The target is a cupin domain-containing protein from Pseudomonadota, and the sequence used here may be just one domain of it. Its site spans strands bearing D54, K62, P64, Y66, D69 and D82, together with loops around H29 and A30 and from T84 to D86. Any effect on binding described here may be plausible, but structures and outcomes alike are computed rather than measured.

The target sequence is: MSTQAGTILNGEGEVFANSHGSVERIVLHAGGSIARHNHPGQDVIVTVLSGGLDVVLDDGEKHPLYAGDTLAFNGRHYFAADATADTVAIHTTIRE

The starting design, an 81-residue minibinder, is: LEEAERLFREFQEEMRRMLEEGGGTVEEYRMVFRDKMREIIAALRRMLEEDPDFTEEEMREIANKYHRLMEEYLEEVLAQQ

On the binder's second helix, R30, R34 and R38 form salt bridges with the target's aspartates, R45 hydrogen-bonds to the backbone of target G31, and M31, F33 and M37 supply nonpolar contact. The third helix brings R60, N64 and H67 to the loops. Each round mutates the best binder so far, called the template, and is judged against it.

Carrying F33L, the binder is probably far weaker than the template. Binder F33, on the second helix, rests against target Y66, whereas the leucine variant cannot be placed on the target with confidence. Leucine is also hydrophobic, so the likely difficulty is shape: its forked end may fit the tyrosine less well than a flat ring does.

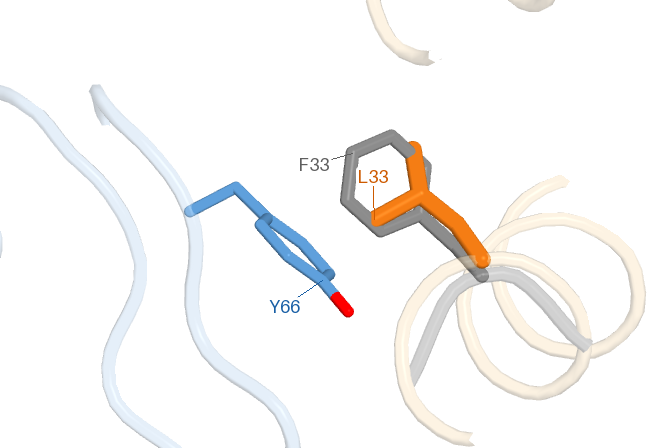
F33L near target Y66, overlaid on the template's pose, with the old side chain gray, the new one orange and target residues blue. Each close-up shows one of several predicted models, with close polar atoms joined by dashes; a bond that most other predictions lack is treated as absent in the text.

For binding to the target, E27Q+A63L+E72A is predicted to be beneficial, and this variant becomes the template. On the third helix, A63 only grazes target A30 and T84, while the longer L63 settles against A30. Positions 27 and 72 make no lasting contact before or after. Elsewhere, binder I41 now meets T84, R38 lies against D54 and R45 gains a salt bridge to D82, although R60 loses its hydrogen bond to H29. Better nonpolar filling may explain the gain, but so may removing negative charge from a binder facing an acidic site, and no single mutation can be credited.

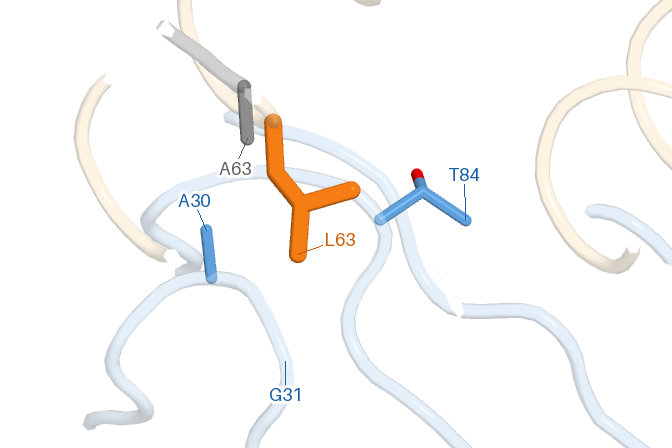
A63L beside target A30, G31 and T84.

Should the binder carry F33L+R34A+R38N, its predicted affinity falls steeply. In the template, binder R34 lies across target D54, K62 and P64, pairing with D54 despite the like charge of K62 nearby, and R38 pairs with D54 and D82. Alanine and asparagine lack the charge and reach for these salt bridges, and no reliable complex emerges. Because F33L was already damaging alone, the cost of losing the arginines remains unknown.

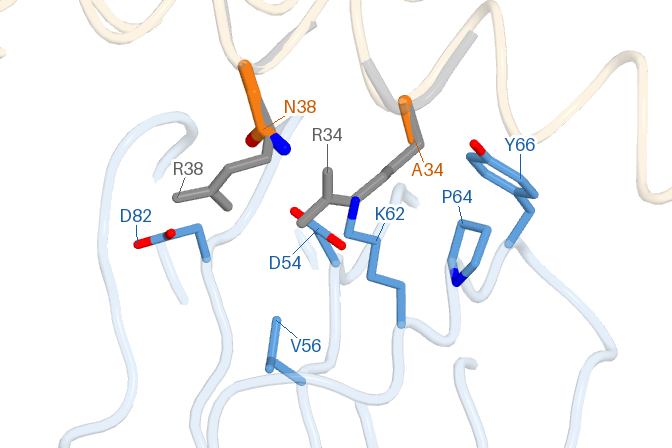
R34A and R38N, overlaid on the template's pose, near target D54, K62, P64 and D82.

M37Y+R60M+L63H is expected to lower affinity greatly, leaving the binder's position uncertain. Binder M37 normally touches target T84, L63 touches A30, and R60 lies against H29 and D86, forming a salt bridge with the latter. The variant removes that charge and puts rigid, partly polar rings in place of aliphatic side chains. Any of these changes could be responsible.

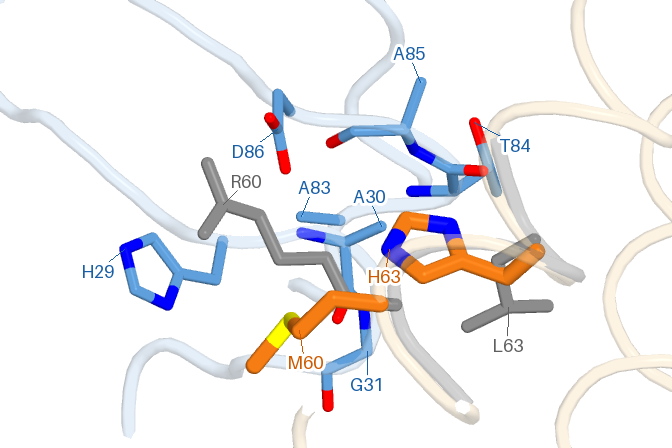
L63H and R60M, overlaid on the template's pose, near target H29, A30, T84 and D86.

With R30I, the binder is probably much weaker than the template. Binder R30, on the second helix, leans on target Y66 and forms a salt bridge with D69. The isoleucine variant has no dependable pose, which suggests that a short, branched hydrocarbon cannot replace a long chain ending in a positive charge.

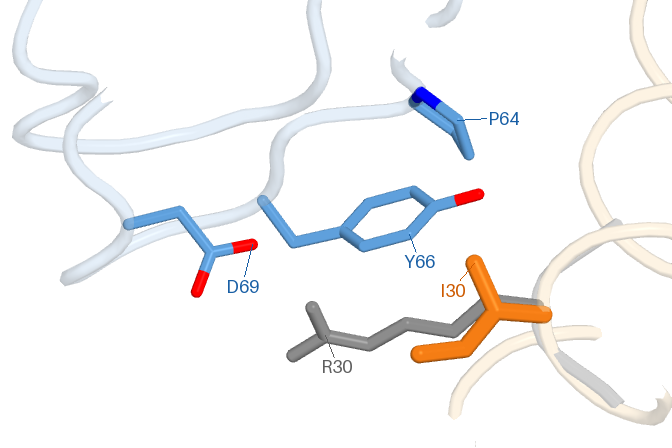
R30I, overlaid on the template's pose, near target P64, Y66 and D69.

The computed effect of M37T+R60W+N64Y on binding is severely harmful, and the bound arrangement becomes unclear. Binder N64 ordinarily hydrogen-bonds to both the side chain and the backbone of target D86, which R60 also engages. Bulky aromatics at these positions would probably dismantle that polar network, while threonine may be too short to keep M37's contact with T84. Their separate effects are unresolved.

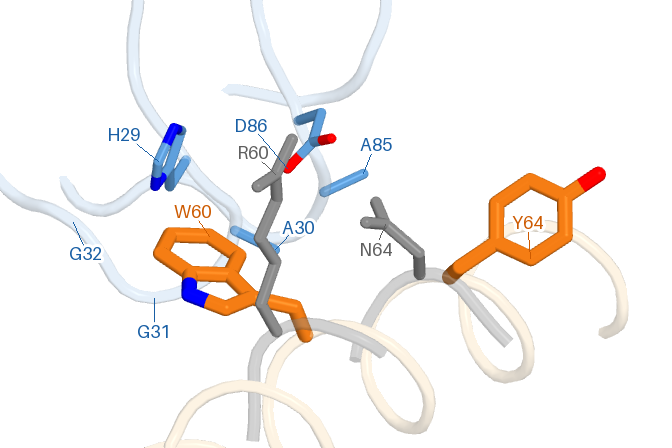
R60W and N64Y, overlaid on the template's pose, near target H29, A30, A85 and D86.

If the binder carries R30K, its modelled affinity holds about steady, and the template keeps R30. Like arginine, lysine lies along target Y66 and forms the salt bridge with D69. Set beside R30I, this suggests that the position needs length and positive charge, which either basic residue can provide.

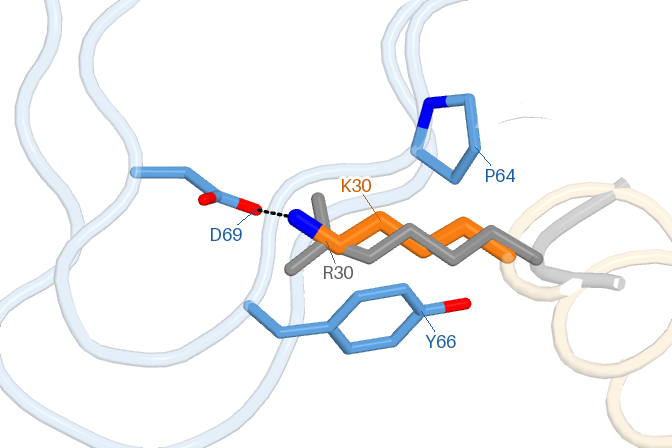
R30K beside target P64, Y66 and D69.

L44I+I62L+L63V is expected to reduce affinity sharply, and no trustworthy pose is found. Binder L44 and I62 have no persistent contact with the target, whereas L63 meets target A30. Valine may fall short of A30, and the altered branching at all three positions could disturb the binder's helices. Since the starting design manages with alanine at 63, lost reach alone is an incomplete explanation.

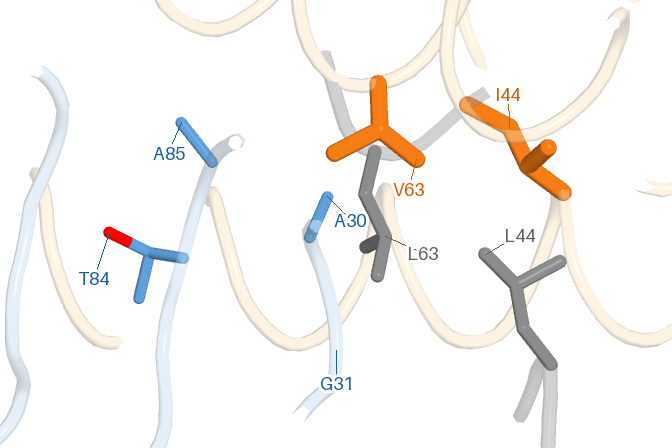
L63V and L44I near target A30, G31, T84 and A85.

Carrying R30W, the binder is likely to be far weaker than the template, with no convincing placement on the target. Tryptophan could in principle stack against target Y66, but it cannot reproduce the arginine's salt bridge with D69. Both neutral replacements so far fare badly while lysine is tolerated, pointing again to charge.

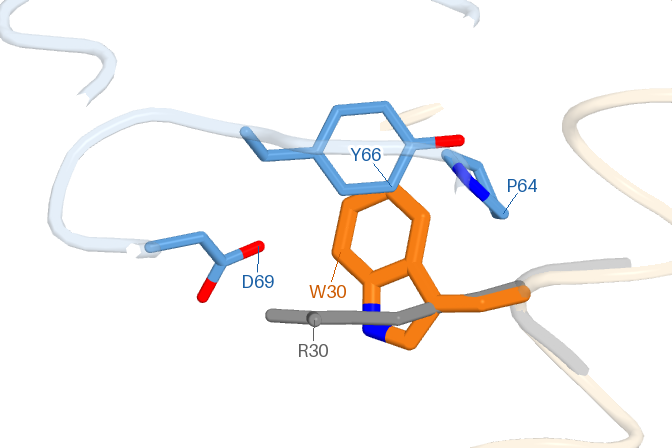
R30W, overlaid on the template's pose, near target P64, Y66 and D69.

For binding, F33M is predicted to be beneficial, and it joins the template. Methionine lies against target Y66 just as phenylalanine did, so the contacts alone do not explain the gain. An unbranched, flexible chain with a polarizable sulfur may mould itself to the ring better than either rigid phenylalanine or forked leucine.

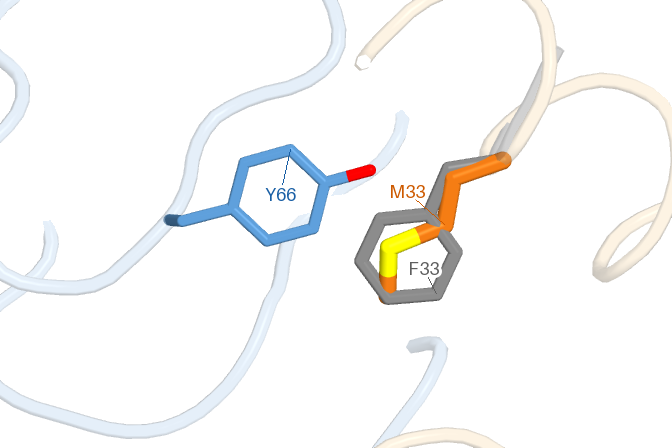
F33M beside target Y66.

Should the binder carry R60Y, its computed affinity drops a long way, and its pose becomes doubtful. Tyrosine might sit against target H29, as the arginine does, but it has no positive charge to offer D86. This mutation isolates position 60, and suggests that losing R60 could by itself account for the earlier results with methionine and tryptophan there.

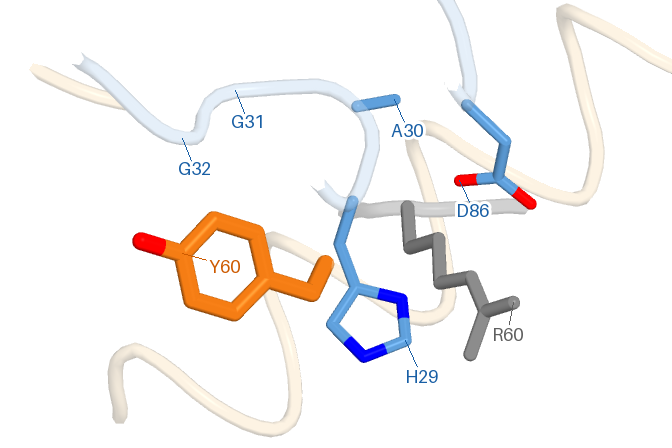
R60Y near target H29, A30, G31 and D86.

L1N is expected to raise affinity, and it is carried forward into the template. The position is at the binder's amino terminus, where neither residue makes sustained contact with the target, so the interface offers no explanation. Asparagine may simply suit an exposed site at the start of a helix better than leucine.

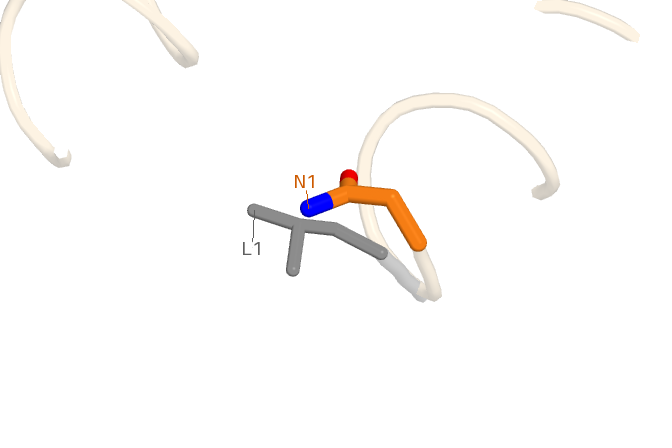
L1N, with no target residue close enough to be drawn.

With R60L+L63K+E71T, the binder is probably much weaker than the template, and it cannot be reliably positioned. Leucine gives up R60's salt bridge with target D86, and lysine brings a charge to the nonpolar contact at A30. Binder E71 only brushes target G51 and Y66. The loss of R60 may be sufficient, so little can be concluded about the other mutations.

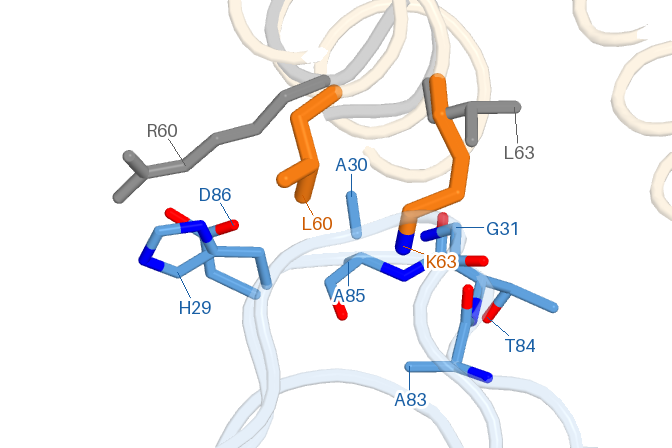
R60L and L63K, overlaid on the template's pose, near target H29, A30, T84 and D86.

The predicted effect of L63W on binding is strongly harmful. Leucine fits against target A30, but the tryptophan variant yields no credible complex. The space between the binder's third helix and the target's loops is probably too tight for an indole ring.

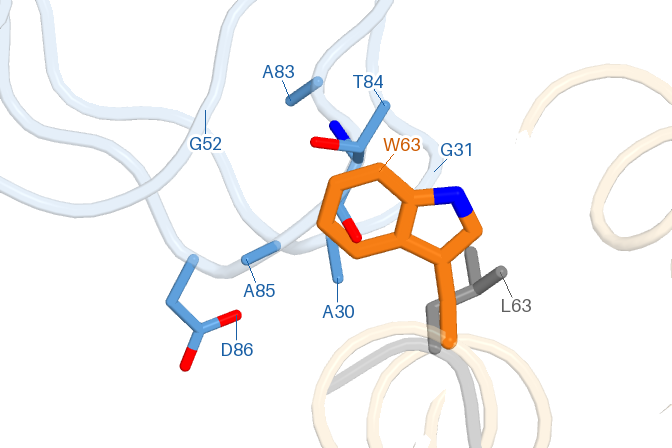
L63W, overlaid on the template's pose, near target A30, G31, T84 and A85.

If the binder carries I41A, its modelled affinity falls markedly. Binder I41, on the second helix, rests on target T84, and alanine loses that contact. The binder still adopts a pose, but R45 loses its salt bridge with D82, H67 no longer lies against T84, and R60 gives up its close packing with D86 while regaining a hydrogen bond to H29. The isoleucine's bulk therefore seems to help seat both helices.

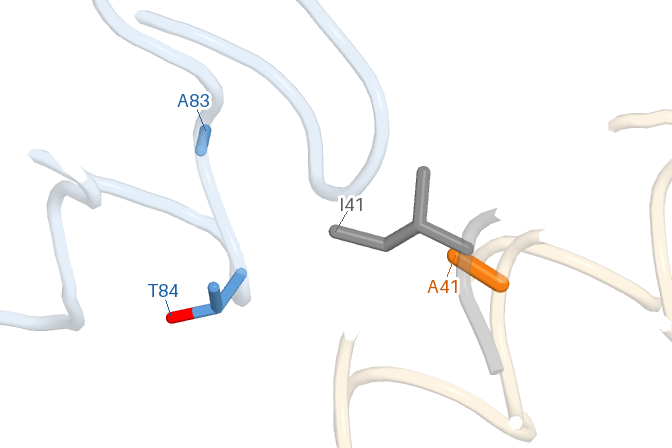
I41A beside target A83 and T84.

L63F is expected to lower affinity substantially, with no well-defined pose to replace the one in which leucine meets target A30. Phenylalanine is smaller than tryptophan and fully nonpolar, yet it too fares badly as a single mutation. This supports a limit on size and shape at position 63, where alanine and leucine are both accommodated.

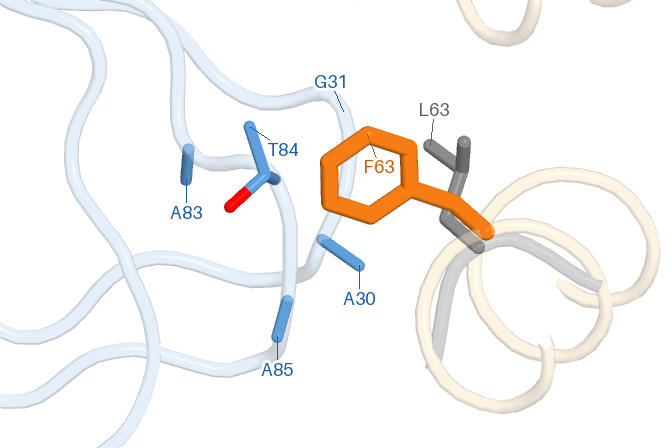
L63F, overlaid on the template's pose, near target A30, G31, T84 and A85.

Carrying R30L+R45E+R60K, the binder is probably far weaker than the template, and its placement is again uncertain. Leucine cannot keep R30's salt bridge with target D69. Binder R45 hydrogen-bonds to the backbone of G31 and pairs with D82, which glutamate would be expected to repel. Lysine preserves the charge at position 60, but whether it can stand in for arginine at D86 cannot be judged alongside these other changes.

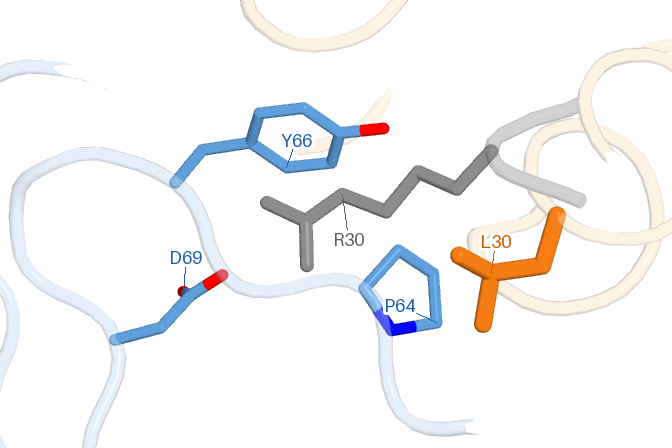
R30L, overlaid on the template's pose, near target P64, Y66 and D69.

The best design overall carries L1N+E27Q+F33M+A63L+E72A. It is predicted to bind far better than the starting design, and its interface is modelled with confidence.

Its sequence is: NEEAERLFREFQEEMRRMLEEGGGTVQEYRMVMRDKMREIIAALRRMLEEDPDFTEEEMREILNKYHRLMEAYLEEVLAQQ

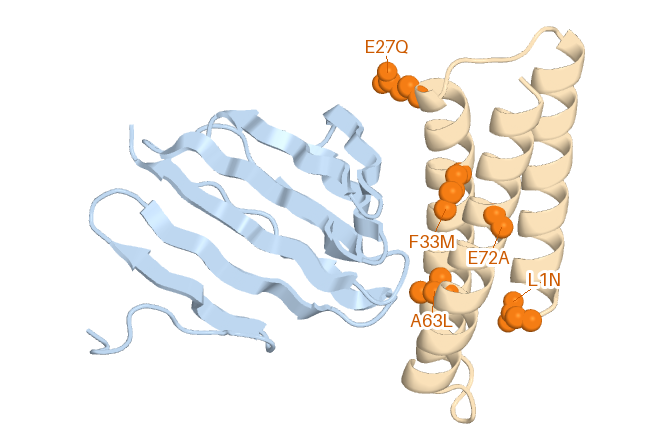
The final complex, with the target pale blue, the binder pale orange and the side chains that differ from the start shown as orange spheres.

For this target, the predictions favor long, positively charged side chains facing the aspartates. The clearest cases are arginine or lysine at binder position 30, for target D69, and arginine at 60, for D86. Binder R34, R38 and R45 serve D54 and D82, and N64 hydrogen-bonds to D86, although none of these was mutated alone.

Among the nonpolar contacts, the predictions favor methionine at 33 against target Y66 and the bulk of isoleucine at 41 against T84. Leucine at 63 suits A30, though its benefit was never isolated. Binder M31 against target K62 and P64, M37 against T84, and H67 against Y66, T84 and A85 complete the modelled interface. The changes to avoid are neutral residues at 30 or 60, leucine at 33, truncation at 41 and large aromatic rings at 63.